Seating a nanobody on a RelE/ParE family toxin

A glutamate juts from a helix in the middle of this binding site, its charge close to a greasy patch of phenylalanine, leucine and cysteine. It belongs to the target, a RelE/ParE family toxin from a type II toxin-antitoxin system. The binder is a nanobody. Every structure and binding effect here is computed rather than measured, and could be mistaken.

The target sequence: MAELNFHPSIYQEVQEAYSWYEQQAAGLGEVFIGELEAACESIRSLPETWPKFGKRTRRFLLTKFPYAVVYTPSTSTCHVVAVELNRFAVASKPGSFPRDQVD

The starting nanobody: EVQLVESGGGVVQPGGSLRLSCAASGFNFENYRMSWVRQAPGKGPEWVSYIRFLITLTRYADSVKGRFTISRDNSKNTLYLQMNSLRPEDTALYYCAKPPSNYDPTGFELSSQGTLVTVSS

Backbone model:
């Protein structure tokens, strides 16, 4: 399994998304966090399986939420560079470039 | 290999406090939800609390809300349970646990000896 390292800004971004979903419905933010944690498990287990997103990144799309985990795979460590709203989440299409990428 | 070692248990009077520690090794502790589970004599395991890793979100069993506080120190690979206002029914063997490797988002694996908490007058 690969290790995950998270860009420091991701913690605040995830907290903000959690809070927003909790404002929509009690418990919805916890469902979001649970799916996000399951996505992290999937990336650790199979880091080279998920669709390429940019030259250096891959993207794991959440199922119940319009969010994606964007990461750079490597031999022993995946660098999670964004957890972001996926404006193009109508269907998974490898190689799509919806906006600027984070290193 | 994954190792979880609990400590801090003991005998305490009702209304007393204890702080449990769980030293983790063999996995990237900071990237996992961590849980406390307890097992009273002659009973099955009872989930007590968890703490998530992407945000500091904590949940507690109704039986311990307001009395117990879960926390973690990722720099020391250590999970904590502060137990206040202890009652005789809190007497149990306490385990820390990580999620199972099979992608079960609600599960936990018990792989340790635990630490015994006895609350008696």
């Amino acid at each position: 399994m690969a290790e995950l390292n998270f860009h420091p800004s991701i913690y605040q971004e995830v907290q903000e998304a959690y809070s927003w979903y909790e404002q929509q419905a009690a418990g919805l933010g916890e469902v979001f966090i649970g799916e996000l944690e399951a996505a992290c498990e999937s990336i650790r287990s199979l880091p080279e399986t998920w669709p390429k997103f940019g030259k250096r990144t891959r993207r794991f799309l959440l199922t119940k939420f319009p969010y994606a985990v964007v990461y750079t795979p490597s031999t022993s460590t995946c660098h999670v560079v964004a957890v972001e709203l996926n404006r193009f989440a109508v269907a998974s299409k490898p190689g799509s470039f919806p906006r600027d990428q984070v290193d | 290999e994954v190792q979880l070692v609990e400590s801090g248990g003991g005998v305490v009077q009702p209304g007393g406090s204890l702080r449990l520690s769980c030293a983790a090794s063999g996995f990237n502790f900071e990237n996992y939800r961590m849980s406390w589970v307890r097992q009273a004599p002659g009973k099955g395991p009872e989930w007590v609390s968890y703490i998530r890793f992407l945000i500091t979100l904590t949940r507690y069993a109704d039986s311990v809300k307001g009395r117990f506080t879960i926390s973690r120190d990722n720099s020391k690979n250590t999970l904590y349970l502060q137990m206040n206002s202890l009652r005789p029914e809190d007497t149990a063997l306490y385990y820390c646990a990580k999620p199972p490797s099979n992608y079960d988002p609600t599960g936990f694996e018990l792989s340790s000896q635990g630490t015994l908490v006895t609350v008696s007058s």

Residues are numbered sequentially along each chain, not by an antibody scheme. That glutamate is the target's Glu37, and it forms a salt bridge with the binder's Arg52. Beside Arg52, in the binding loop called CDR2, Phe53, Leu54 and Ile55 lie against the target's nonpolar side chains. CDR1 meets a target strand, and CDR3 rests near the end of the helix. Each trial starts from the baseline, the best design so far, and is compared with it.

Trial 1 makes R33L at the end of CDR1, where the arginine only grazes the target's Glu37. The modelled interface improves greatly, and this becomes the baseline. The leucine makes equally little contact, and the binder's Arg52 loses a salt bridge to target Glu30, so the contacts don't explain the gain.

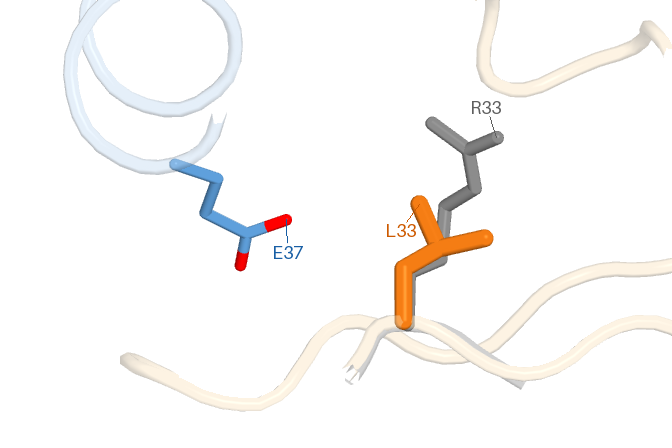
R33L near target Glu37, with the old side chain gray, the new one orange and the target's residue blue. In every panel, a dashed line is a polar contact in that particular model; only those that persist from model to model count as bonds in the text.

Trial 2 is N31G. This CDR1 asparagine touches the target's Phe6 and hydrogen-bonds to the backbone of its Leu4, while bonding to target Arg44 through its own backbone. The change is expected to hurt and is dropped. Glycine retains only the Arg44 bond, which suggests that the side chain helps pin the loop to the strand.

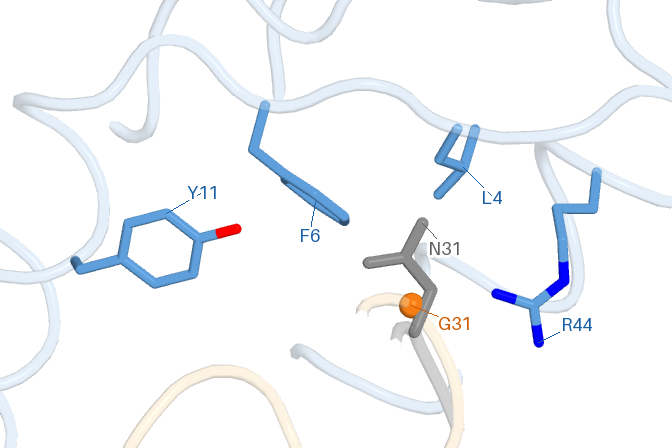
N31G with target Leu4, Phe6 and Arg44.

Trial 3, F53H, replaces a ring that rests against the target's Phe6, Glu37 and Cys40. The variant ranks far lower. Histidine stays in touch with Glu37 but loses the other two, and new polar contacts elsewhere don't compensate. A smaller, more polar ring probably suits this greasy patch poorly.

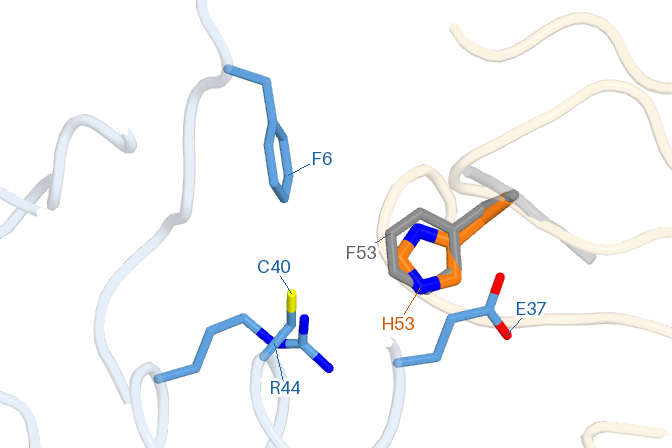
F53H with target Phe6, Glu37 and Cys40.

Trial 4 takes the same ring away from the same neighbors with F53L. The modelled interface deteriorates sharply, and the nanobody can no longer be placed on the target with confidence. Being hydrophobic is apparently not enough here, and the size or flat face of phenylalanine may matter too.

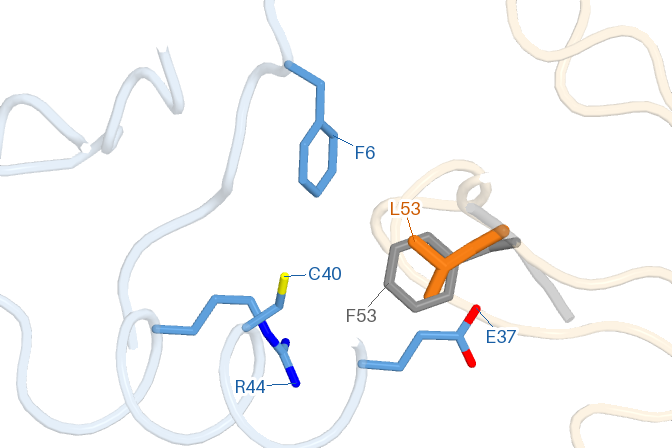
F53L with target Phe6, Glu37 and Cys40.

Trial 5 puts G107D into CDR3, at a glycine with no lasting target contact. It is predicted to be harmful, so glycine stays. The aspartate finds no stable partner either. Direct contacts offer no explanation, though losing a flexible glycine might alter the loop's shape.

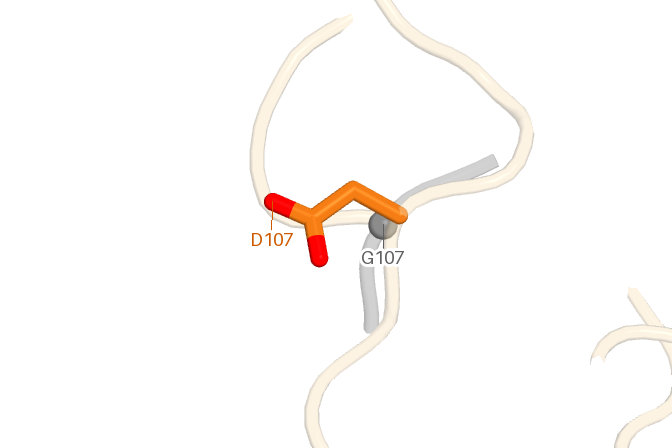
G107D, with no target residue near enough to show.

Trial 6 is N102A, at another CDR3 position without a consistent partner on the target. This variant ranks higher and becomes the baseline. Alanine nestles against the target's Glu37 and Ala38, and its backbone hydrogen-bonds to target Glu41. The binder's Arg52 also regains its bridge to target Glu30. A short side chain seems to let the loop settle closer to the helix.

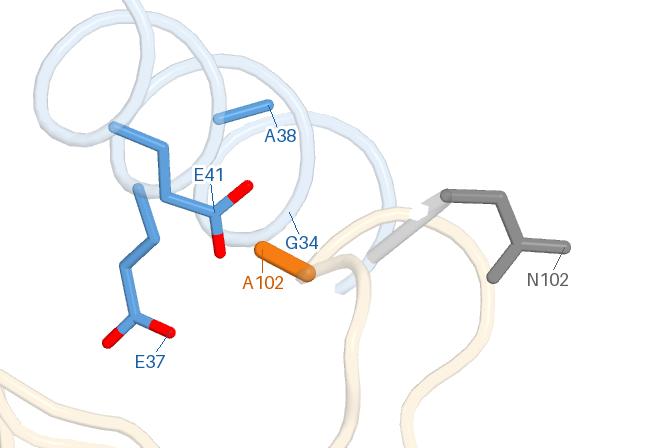
N102A with target Glu37, Ala38 and Glu41, the old binder laid onto the new pose.

Trial 7 combines F53I/L54K/I55Y. The original trio covers a broad stretch of the target, including Phe6, Val14, Tyr18, Ile33, Leu36 and Cys40. The combination is expected to hurt badly, and it yields no reliable binding arrangement. Losing the ring, burying a charge and adding bulk are all plausible causes that this trial cannot separate.

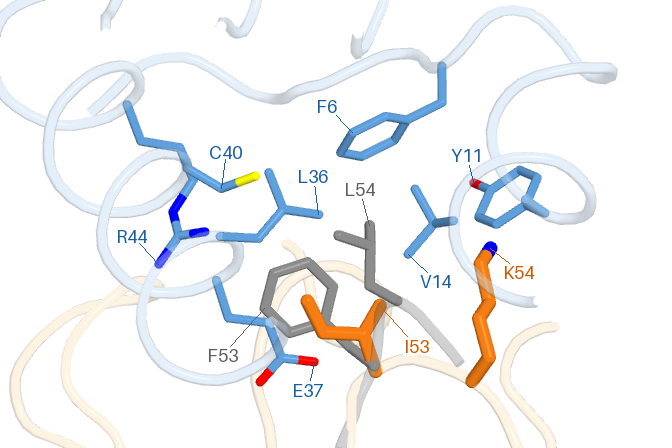
F53I/L54K laid onto the earlier design's pose, with target Phe6, Val14, Leu36 and Cys40.

Trial 8, L54W, changes a leucine lodged among the target's Phe6, Val14, Leu36 and Glu37. The design ranks far lower. Tryptophan reaches further, adding target Ile10, Tyr11 and Ile33, but the binder's Phe53 loses target Cys40 and its Ile55 loses target Val14. The big ring may be prying its neighbors out of place, so touching more residues need not mean fitting better.

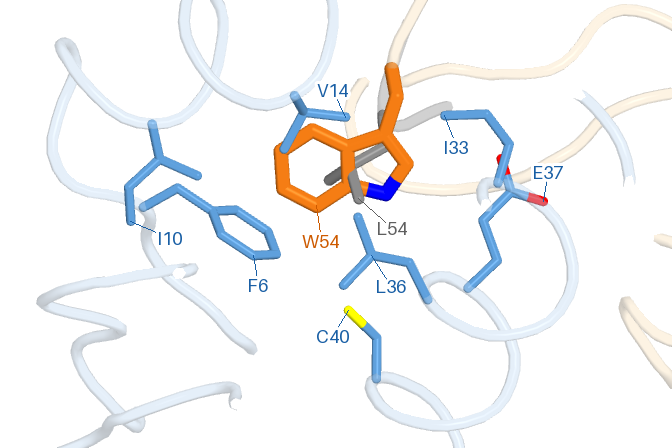
L54W among target Phe6, Ile10, Val14, Ile33 and Leu36.

Trial 9 makes N28T/E30S/Y103R. In CDR1, Asn28 leans on target Glu3 and the binder's own Glu30 has no regular partner. In CDR3, Tyr103 lies against target Glu35 and Ala38. The modelled interface improves, and all three changes enter the baseline. Thr28 and Arg103 preserve those contacts, and the arginine adds a salt bridge to Glu35. Shedding a negative charge and gaining a positive one may suit this acidic surface, but no single change can take the credit.

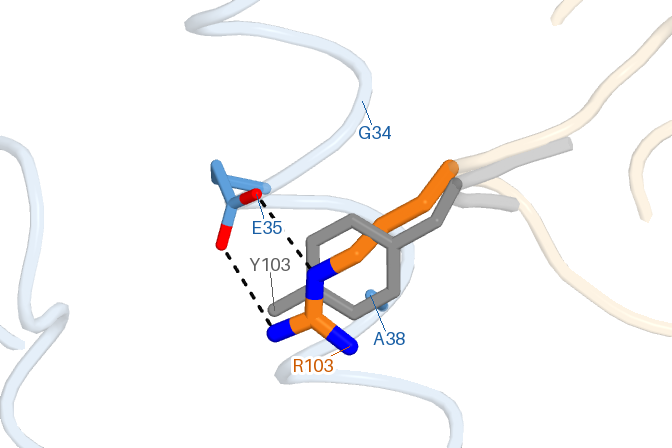
Y103R with target Gly34, Glu35 and Ala38.

Trial 10 is L54M, with the leucine now touching the target's Phe6, Ile33, Leu36 and Glu37. The change is predicted to be harmless but no improvement, so leucine stays. Methionine trades Ile33 for target Val14 and keeps the rest. A flexible, nonpolar side chain of similar size presumably fits where tryptophan crowds.

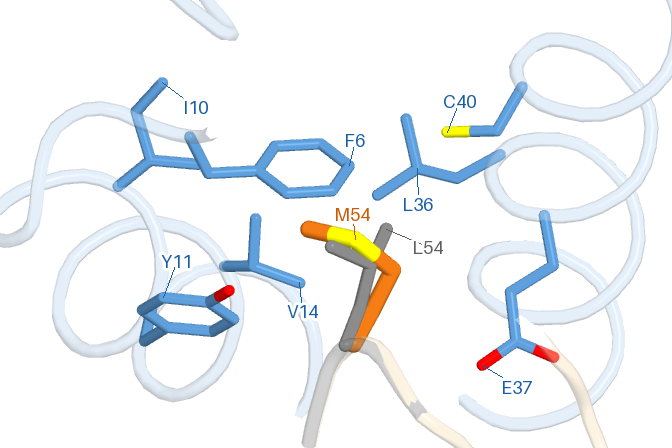
L54M among target Phe6, Val14, Leu36 and Glu37.

Trial 11 brings together Y32G/F53K/R103I. The binder's Tyr32 hydrogen-bonds to target Arg44, its Phe53 covers target Phe6 and Cys40, and its Arg103 pairs with target Glu35. The modelled interface deteriorates severely. All those interactions vanish, as does the hold of the binder's Asn31 on target Leu4. With all three loops altered, the damage could have several sources.

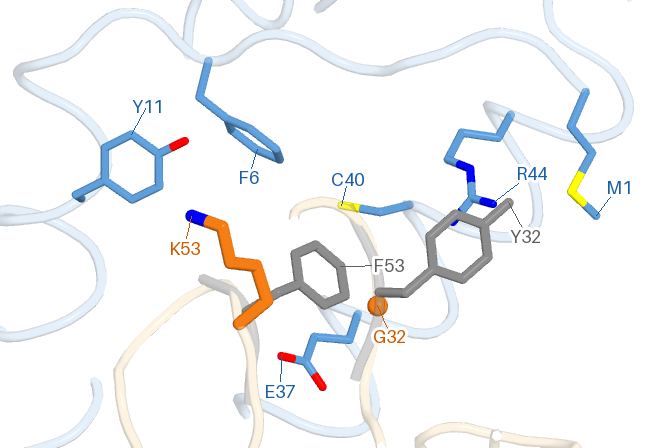
Y32G/F53K with target Phe6, Glu37, Cys40 and Arg44.

Trial 12 is F53L/L54T/R59S. The first two positions sit on the patch around target Phe6, while the binder's Arg59 hydrogen-bonds to target Tyr18 and bridges to target Glu30. This set is predicted to be very harmful. Leu53 misses the target's Cys40, Thr54 holds only target Glu37, and Ser59 loses both partners. An extra hydrogen bond from the threonine appears to be poor compensation for the combined losses.

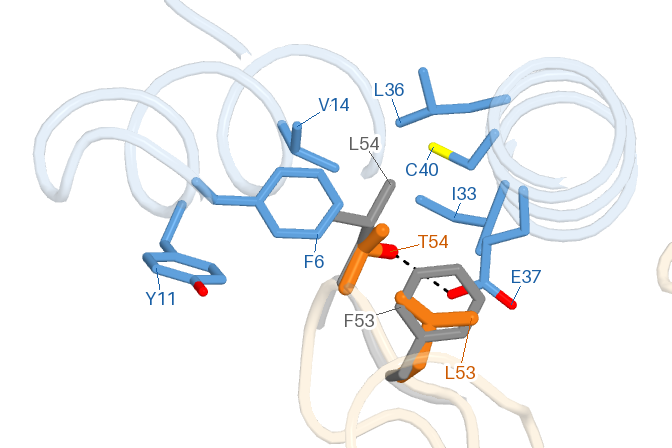
F53L/L54T with target Phe6, Ile33, Leu36, Glu37 and Cys40.

Trial 13 introduces N31Q/T56N/P100V. Asn31 bonds to the target's Leu4 and Arg44, whereas Thr56 and Pro100 just brush its Gln15 and Glu41, respectively. The variant ranks lower and is set aside. Glutamine preserves the hydrogen bonds and the other two positions still contribute little contact, but the binder's Phe53 comes away from target Phe6. A small shift in CDR2 may be responsible, though which change would cause it is unclear.

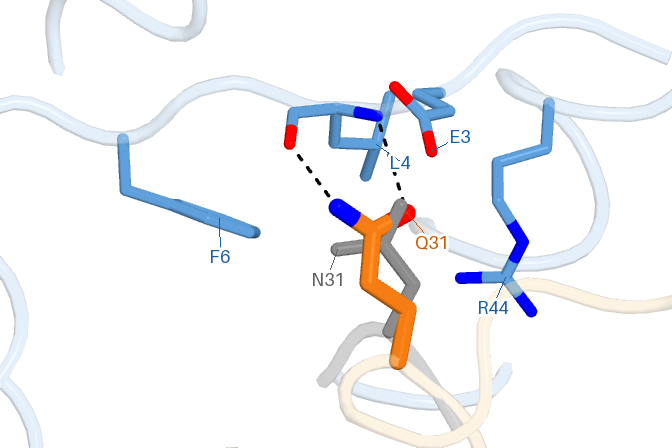
N31Q with target Glu3, Leu4 and Arg44.

Trial 14, A102G, removes the methyl group that touches the target's Glu37 and Ala38. The ranking is essentially unchanged, and alanine remains. Glycine gives up that packing but retains the backbone bond to target Glu41. This suggests that alanine's advantage over asparagine lies mainly in letting the backbone approach.

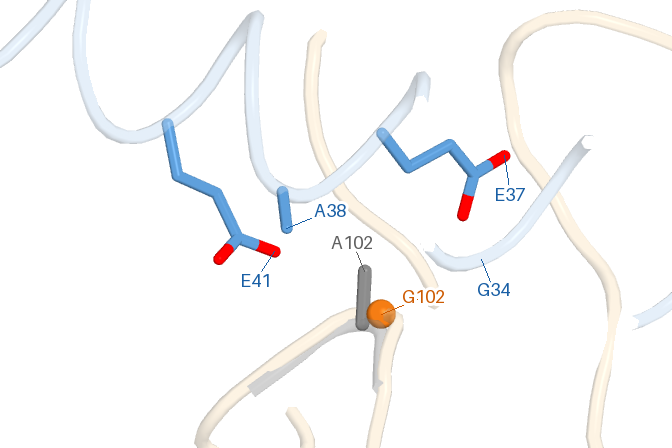
A102G with target Glu37, Ala38 and Glu41.

Trial 15 makes R103Q, where arginine lies along target Ala38 and forms a salt bridge with target Glu35. The change is expected neither to help nor to hurt, and the baseline keeps arginine. Glutamine rests on the target's Gly34, Glu35 and Ala38 without the bridge, so that charge pair alone is unlikely to explain trial 9.

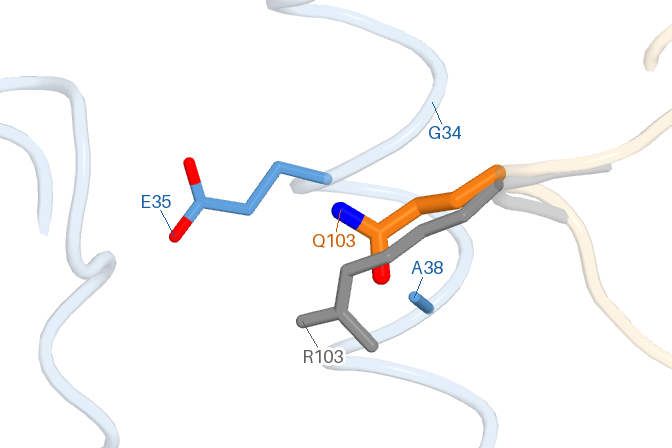
R103Q with target Gly34, Glu35 and Ala38.

Trial 16 applies F53K by itself, at the ring that meets target Phe6, Glu37 and Cys40. It ranks far lower. Lysine holds on to Glu37 only, and the binder's Asn31 loses some contacts too. Even with a glutamate nearby, a positive chain seems unable to stand in for the ring, and this change could account for much of the loss in trial 11.

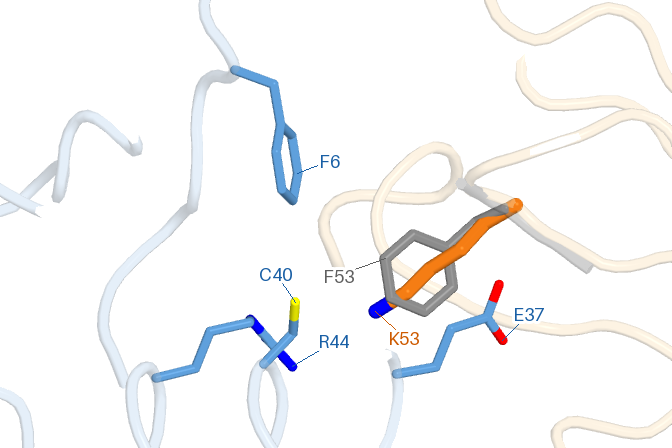
F53K with target Phe6, Glu37 and Cys40.

Trial 17 is T28S, trimming a CDR1 threonine that leans on target Glu3. The modelled interface holds about level, so threonine stays. Serine keeps the contact and adds a hydrogen bond to Glu3, which may be worth little at an edge where water can compete.

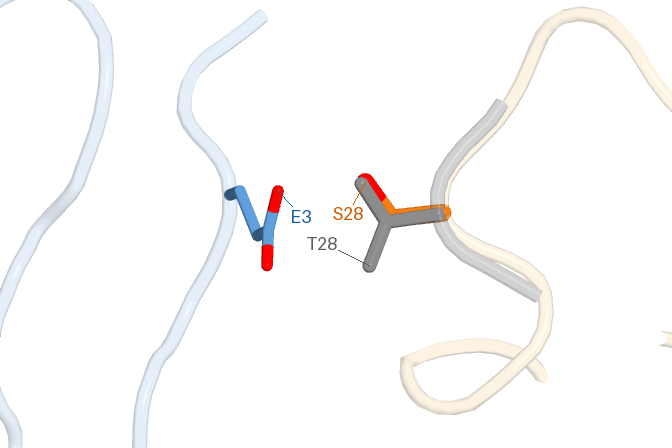
T28S beside target Glu3.

The best design overall is the one from trial 9, carrying N28T/E30S/R33L/N102A/Y103R. It ranks far higher than the start, and its interface is predicted with confidence.

Its sequence: EVQLVESGGGVVQPGGSLRLSCAASGFTFSNYLMSWVRQAPGKGPEWVSYIRFLITLTRYADSVKGRFTISRDNSKNTLYLQMNSLRPEDTALYYCAKPPSARDPTGFELSSQGTLVTVSS

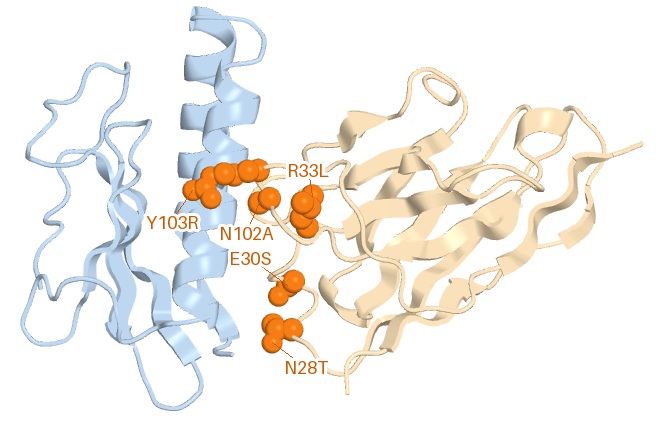
The final complex, with the target pale blue, the binder pale orange and side chains that differ from the start as orange spheres.

Against this target, the predictions favor a closely fitted hydrophobic center in CDR2. They prefer phenylalanine at binder position 53, over the target's Phe6 and Cys40, and a medium-sized nonpolar residue, leucine or methionine, at 54. The binder's Ile55 extends that surface, while its Arg52 and Arg59 complement the target's glutamates, though none of these three is changed on its own.

Around that center, the favored binder has Asn31 bonding to the target's strand and a small residue at 102, alanine or glycine, whose backbone can reach target Glu41. Leucine is strongly preferred to arginine at binder position 33, for reasons the contacts leave open. The edges are more forgiving, accepting threonine or serine at 28 and arginine or glutamine at 103. The predictions argue against histidine, leucine or lysine at 53, the bulk of tryptophan at 54, glycine at 31 and aspartate at 107.